# Side-chain replacements in a minibinder against a bacterial DUF3846 domain-containing protein

Target sequence: MENENMIRVLKIEPGKMPYVKEIQNDLEGIQAEVEGLFECVYLENNCIAVVNEEGKINGMELNRRIGNDIIAGPFFICGDSEDGEFVSLTDKQAGMFTKDFNEIPVFTGKEPEAQPRMSFIGFKL

Starting binder sequence: GIEYTPVNNEIKVLEETDDYIEYLIIVRGYVGLRPKFRAFVEAKVDKKTGKITDQYIQIFPLDPMNEEDILDALAFIVDVVDEIVKNQ

Structure prediction before any mutation:
């Protein structure tokens, strides 16, 4: 069936309330949801925020705080399996994160956390 | 060790002379659907031999990486860069 590779996630868009949706659980589907290449921000309760890896660099709208960071662009939250797969949220997880992200913040764009931060390890061969 | 797979590799020419080509290569290493790192590689290639003569690799972790993970990533990046350059 077309939906057999679908997972249920909490979608969080700039300026909007969180909402539950189903997404295709593959590279193309995930990249479409965050509008580009993505990275993971690990959360409590075996969950992950999947965010655009270049959201701030590409000037996407500031969305929400997660920890000491500000996320730019649309993102979603899903479950994290022990096997390292993205999995559906439980109803409890969806409810908890909906509560955590239901307030729509106002950003100036001048917050320190709104700036891209990059650290690297260099090798000359 | 970790088995990385490449995702969305990119290549562009930074400089070309009669003797060499210098490339910027972007290598992304995933484990399954999980992005683990992004690397920027500046590689100088001798046009007569086709061999890389100088290579500078910057690894940007997208997920926490211990020392072993970084060494595995470095080996993976070198192999990917070699293959990309060979196919140019």
């Amino acid at each position: 069936m077309e939906n057999e590779n679908m997972i249920r996630v909490l979608k969080i868009e700039p300026g909007k309330m969180p909402y539950v949706k189903e997404i295709q659980n593959d590279l193309e589907g995930i990249q479409a949801e965050v509008e580009g290449l993505f990275e993971c921000v690990y959360l409590e309760n075996n969950c992950i925020a999947v965010v655009n890896e270049e959201g701030k660099i590409n000037g996407m709208e500031l969305n929400r705080r997660i920890g000491n960071d500000i996320i730019a662009g649309p993102f979603f939250i899903c479950g994290d399996s022990e096997d390292g797969e993205f999995v559906s949220l439980t109803d409890k997880q969806a409810g908890m994160f909906t509560k955590d992200f239901n307030e729509i913040p106002v950003f100036t764009g001048k917050e320190p956390e709104a700036q891209p931060r990059m650290s690297f390890i260099g090798f000359k061969l | 060790g970790i088995e990385y797979t490449p995702v969305n590799n990119e290549i562009k020419v930074l400089e070309e002379t009669d003797d060499y080509i210098e490339y910027l290569i972007i290598v992304r290493g995933y484990v399954g659907l999980r992005p683990k790192f992004r690397a920027f590689v500046e590689a100088k290639v001798d046009k007569k031999t086709g061999k890389i003569t100088d290579q500078y690799i910057q690894i940007f972790p997208l997920d926490p990486m211990n020392e072993e993970d970084i060494l595995d990533a470095l080996a993976f990046i070198v192999d990917v860069v070699d293959e990309i350059v060979k196919n140019q």

Nothing was tested at the bench, so all structures and effects on binding are computed predictions.

## Loop and strand packing positions

In round 1, V7I/L33I/Y56F left predicted binding unchanged, and the starting design remained the reference. In the binder's first strand, Ile7 lay against target Leu27 as valine had, and in its fifth, Phe56 kept the tyrosine's contacts with target Gly122, Phe123 and Lys124. The binder's loop residue Ile33 still met target Asp26, Leu27 and Phe86 but no longer Asn25. These conservative replacements apparently preserved most of the packing.

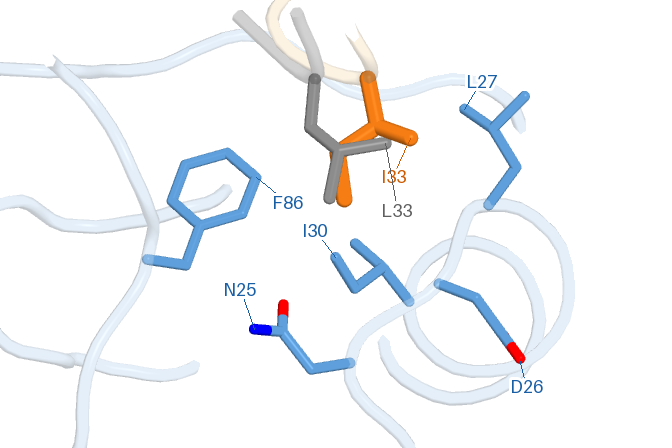
L33I beside target Asn25, Asp26, Leu27, Ile30 and Phe86, with the old side chain gray, the new one orange and target residues blue. The close-ups each come from a single predicted structure, whose polar contacts are dashed; a bond that most other predictions lack is treated as absent in the text.

Round 2 introduced L62F, which was predicted to be tolerated but was not retained. The leucine, in the loop after the binder's fifth strand, had only grazed target Glu39, Cys40 and Glu53. Phenylalanine rested on Glu39, an acidic surface that probably offered little reward for a larger hydrophobic group.

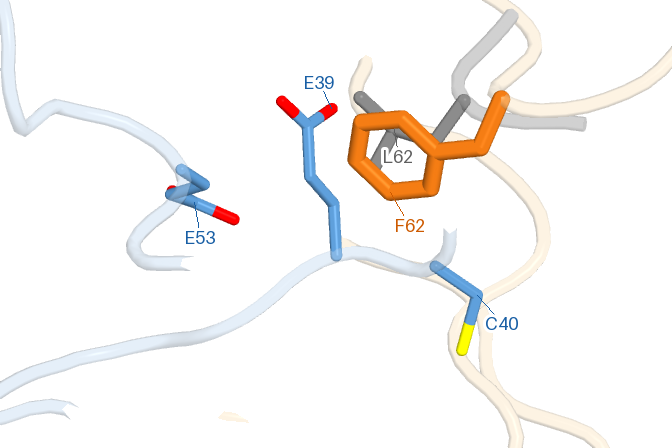
L62F with target Glu39, Cys40 and Glu53.

The calculation was indifferent to E68K in round 3, and the reference stood. Neither side chain at this position in the binder's first helix made a lasting contact with the target, which may explain why the charge reversal went unnoticed.

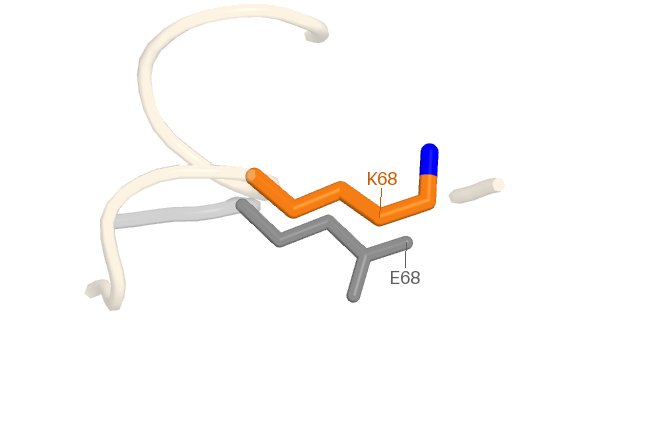
E68K, with no target residue near enough to be drawn.

With Y56L, in round 4, predicted binding was again unchanged and the reference was kept. Leucine in the binder's fifth strand reached target Lys124 but gave up the ring's contacts with Gly122 and Phe123, suggesting that these contributed little.

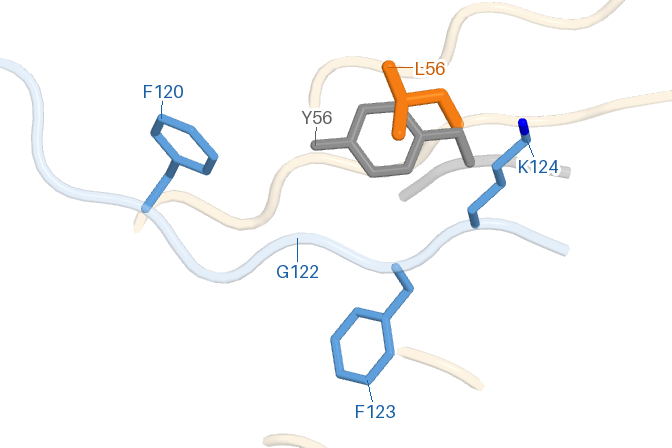
Y56L with target Phe120, Gly122, Phe123 and Lys124.

## The paired strand and outlying positions

Round 5 combined K36L/Q55S/L62V, which was disfavored by the calculation and discarded. Binder Gln55, in the fifth strand, had packed against target Leu125 and shared a backbone hydrogen bond with it. Binder Lys36, in the fourth strand, had merely brushed target Tyr42, and Leu62 was similarly marginal. The variant could not be placed reliably on the target, so no contacts were available to explain the result.

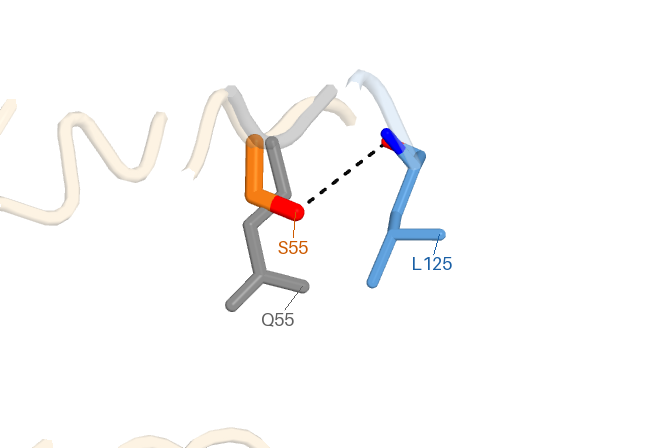
Q55S beside target Leu125.

R38N/Q55V/I57R, in round 6, was predicted to be tolerated and did not displace the reference. In the binder's fourth strand, Arg38 had formed salt bridges with target Glu53 and Glu54, whereas asparagine hydrogen-bonded to Glu53. In the fifth, Val55 lost hold of target Leu125, and Arg57 only skimmed Phe123 and Leu125, without the isoleucine's backbone bond to Phe123. Pairing at this end of the strand thus appeared dispensable.

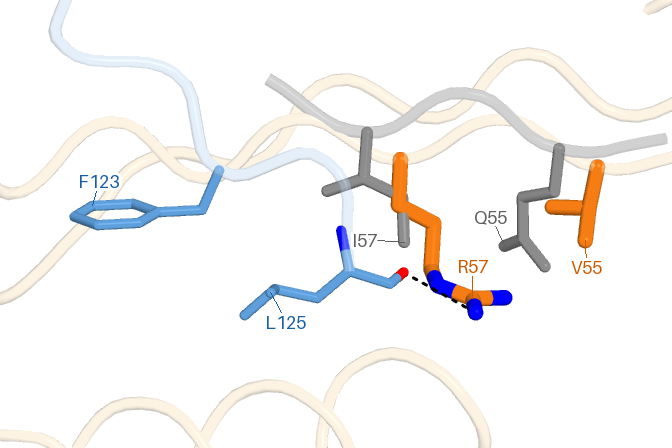
I57R and Q55V with target Phe123 and Leu125.

In round 7, N9I gave a predicted gain and became the reference. Neither asparagine nor isoleucine at this binder loop position steadily touched the target. Elsewhere, binder Arg28 gained a salt bridge to target Glu54, and both Arg28 and Leu62 settled against target Glu53, while binder Asn8 lost its hydrogen bond to target Gln31. The effect was presumably indirect, perhaps through the loop's conformation.

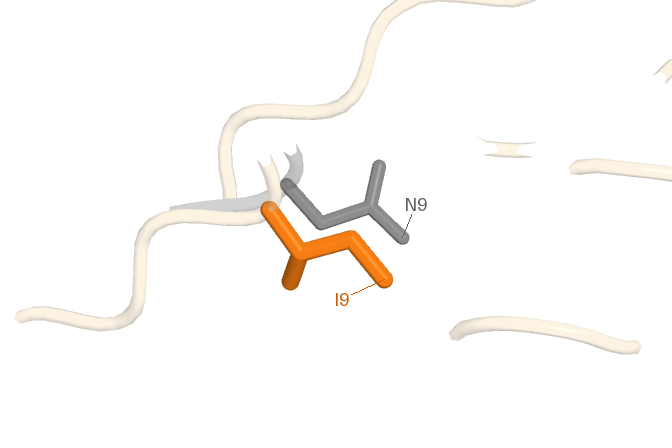
N9I, with no target residue within drawing range.

## The acidic sites and the center of the paired strand

Round 8 tested R34I/Q58Y/I59K, which was expected to be a much weaker binder and was dropped. Arg34, in the binder's fourth strand, had formed a salt bridge with target Asp80 and hydrogen bonds to the backbone of Gly84 and Glu85. Isoleucine could only pack, against target Cys40, Gly84 and Phe86. In the fifth strand, binder Tyr58 lay on target Phe120 as glutamine had, but Lys59 lost both the isoleucine's backbone bond to target Ile121 and its packing on Phe123. Either the lost polar anchor or the disrupted strand could have been responsible.

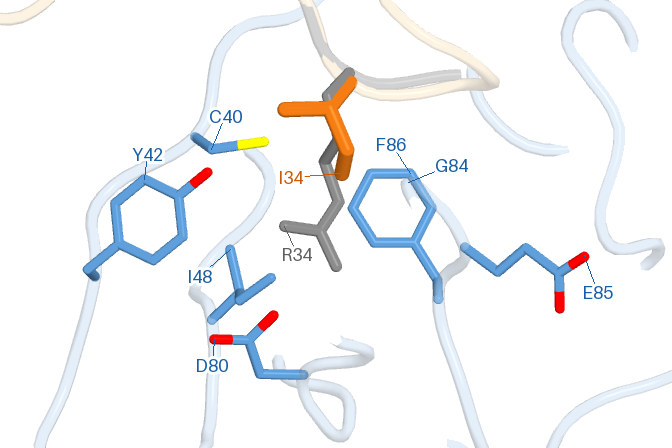
R34I with target Cys40, Tyr42, Asp80, Gly84, Glu85 and Phe86.

Predicted binding was sharply reduced by R34N/R38K/I59T in round 9, and the reference was unaltered. Binder Asn34 kept contact with target Gly84 and Phe86 but, being short and neutral, could not bridge to Asp80. Binder Lys38 preserved the salt bridges to target Glu53 and Glu54. Binder Thr59 held the backbone bond to target Ile121 without reaching Phe123. Positions 34 and 59 had again changed together, so their effects could not be separated.

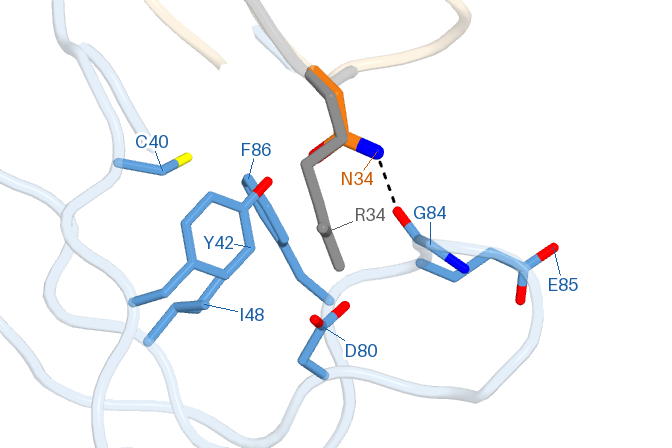
R34N with target Asp80, Gly84, Glu85 and Phe86.

Round 10 applied R38K alone, which was favored by the calculation and carried forward. Lysine paired with target Glu53 and Glu54 just as arginine had, so the contacts did not explain the preference. The result did suggest that the predicted loss in round 9 arose from R34N, I59T or both.

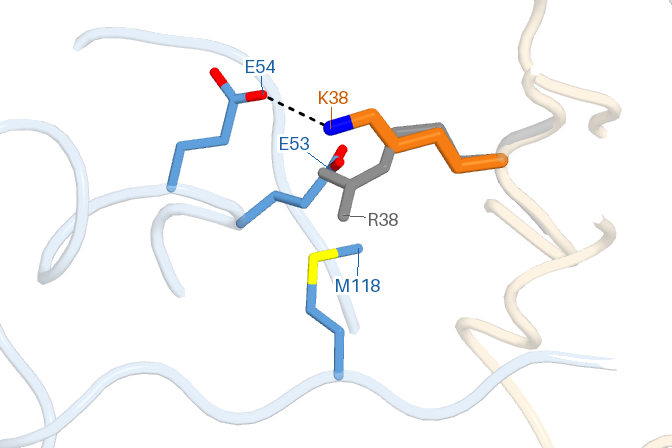
R38K with target Glu53, Glu54 and Met118.

## The loops facing target Phe86 and Tyr42

In round 11, L33F/I59Q/D63P was predicted to be severely damaging and was set aside. Binder Phe33 kept the leucine's contacts and added target Ile30, although binder Tyr30 lost its packing on target Leu27 and Phe38. Binder Gln59 touched target Met118 instead of Ile121 and Phe123. In the following loop, binder Pro63 lacked the aspartate's hydrogen bond and packing with target Tyr42. Every polar replacement at position 59 had now accompanied a large predicted loss, consistent with a need for hydrophobic packing, though none was tested alone.

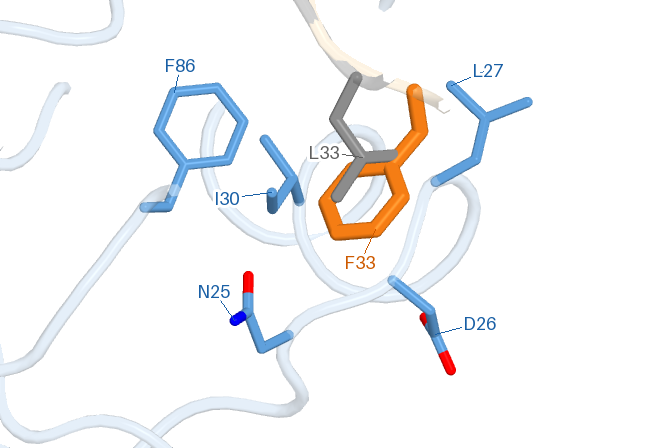
L33F with target Asn25, Asp26, Leu27, Ile30 and Phe86.

L33A/F60Y/P64A produced a predicted loss in round 12 and was not adopted. Binder Ala33 reached only target Asp26, abandoning Asn25 and the hydrophobic Leu27 and Phe86. In the binder's fifth strand, Tyr60 kept target Met118 and Ser119 but lost Phe120. Binder Ala64 gave up the proline's faint contact with target Tyr42, and neighboring Asp63 lost its hydrogen bond to that residue. Reduced hydrophobic packing was a plausible cause, but no single replacement could be blamed.

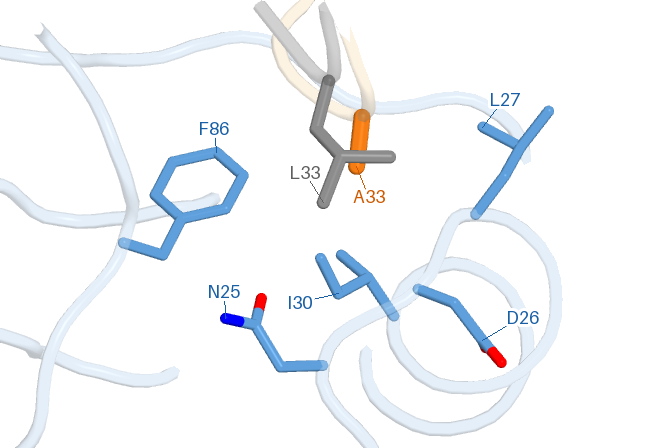
L33A with target Asn25, Asp26, Leu27, Ile30 and Phe86.

## The surface around target Phe120

Round 13 examined Q58L, for which predicted binding was unchanged, so the reference stayed. Leucine in the binder's fifth strand lay on target Phe120 as glutamine had, while binder Tyr56 slipped from target Gly122 and Phe123. A more hydrophobic partner for the ring was apparently not sufficient by itself.

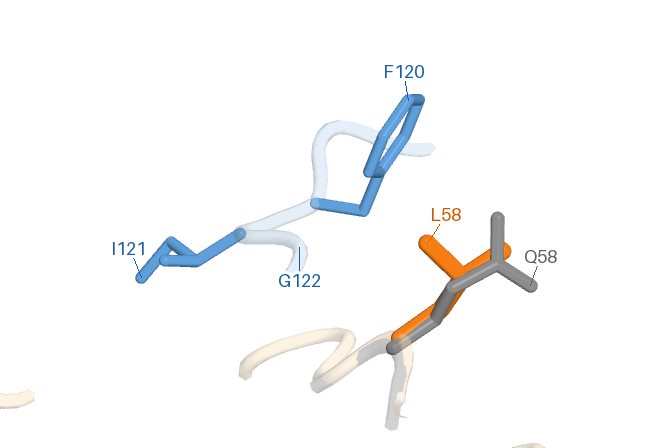
Q58L with target Phe120, Ile121 and Gly122.

In round 14, K12E/F40R/Q58L was predicted to be advantageous and became the reference. Positions 12 and 40, in the binder's second and fourth strands, had no persistent target contact before or after, and Leu58 again met target Phe120. Binder Pro61 gained packing on target Ile121, while binder Lys38 lost its salt bridge to target Glu53. Since Q58L alone had been neutral, the benefit probably required at least one of the other replacements, perhaps acting within the binder's fold.

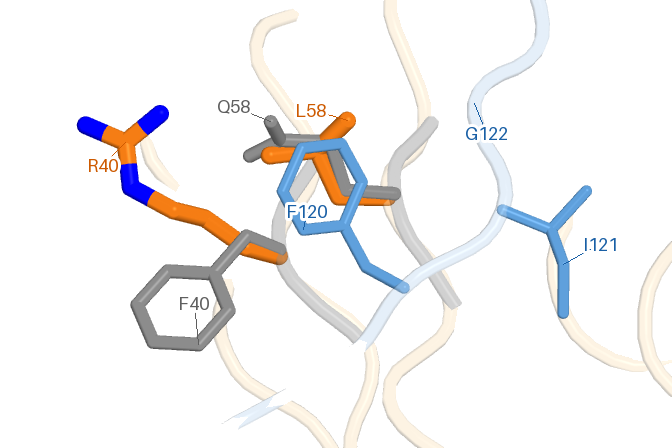
Q58L and F40R with target Phe120, Ile121 and Gly122.

F60H, in round 15, was strongly disfavored by the calculation and was rejected. Like phenylalanine, histidine packed on target Met118 and Phe120, and it added a hydrogen bond to the Ser119 backbone, but binder Pro61 lost target Ile121. The new bond probably could not offset placing a smaller, polar ring against hydrophobic side chains. A preference for a nonpolar ring would also fit the tyrosine variant of round 12.

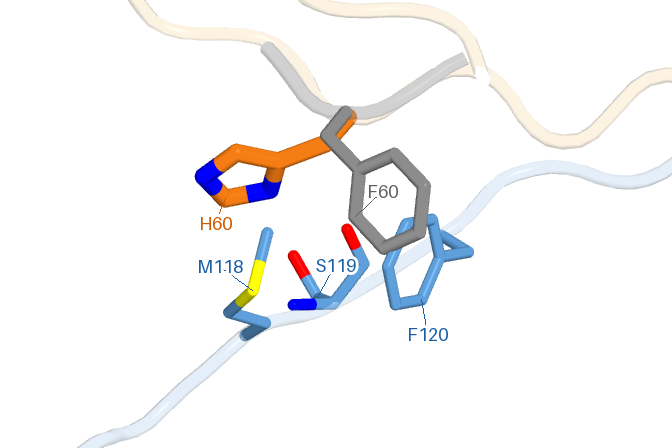
F60H with target Met118, Ser119 and Phe120.

Round 16 introduced L62P, which brought a large predicted loss and left the reference in place. Binder Leu62 had by then been resting on target Glu39 and Glu53, whereas proline made no stable contact. Binder Pro61 also lost target Ile121, and binder Asp63 lost its hydrogen bond to target Tyr42. As phenylalanine had been tolerated here, the likely problem was a second consecutive proline constraining the loop.

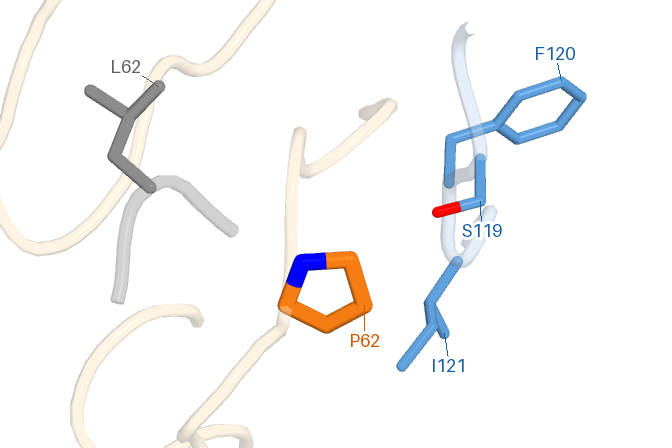
L62P, with the old binder overlaid on the new pose, near target Ser119, Phe120 and Ile121.

## The overall interface

The best design was that of round 14, which carried N9I/K12E/R38K/F40R/Q58L. It had a confidently modelled interface and was expected to be a much stronger binder than the starting design.

Final binder sequence: GIEYTPVNIEIEVLEETDDYIEYLIIVRGYVGLRPKFKARVEAKVDKKTGKITDQYILIFPLDPMNEEDILDALAFIVDVVDEIVKNQ

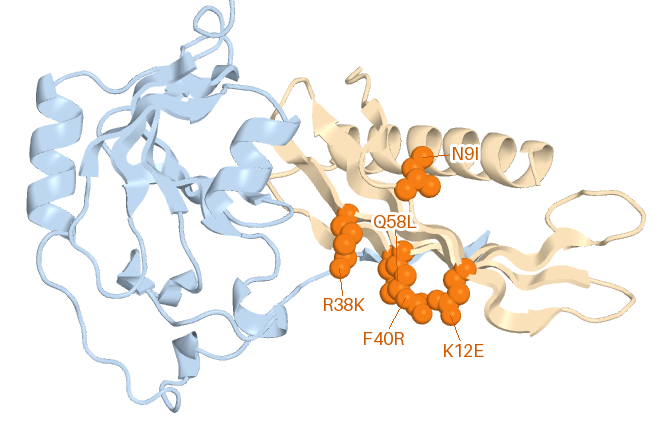
The final complex, with the target pale blue, the binder pale orange and side chains that differ from the start as orange spheres.

The predictions favored a binder strand paired with the target's C-terminal strand, with nonpolar side chains near its center. The clearest case was binder Phe60 against target Met118 and Phe120. Binder Ile59, which joined Ile70 and Leu74 in covering target Phe123, also appeared important, whereas positions 55 to 58 were more permissive.

Elsewhere, the favored design placed binder Arg34 at target Asp80, Arg28 and Lys38 at the Glu53 and Glu54 patch, and Asp63 at Tyr42. A medium-sized aliphatic residue at binder position 33 suited target Leu27 and Phe86.

The calculations argued most directly against histidine at binder position 60 and proline at 62. On the evidence of combined replacements only, they also discouraged polar residues at 59, loss of Arg34 and truncation at 33. Some predicted gains involved positions that did not touch the target, so the binder's supporting loops and strands also deserved attention.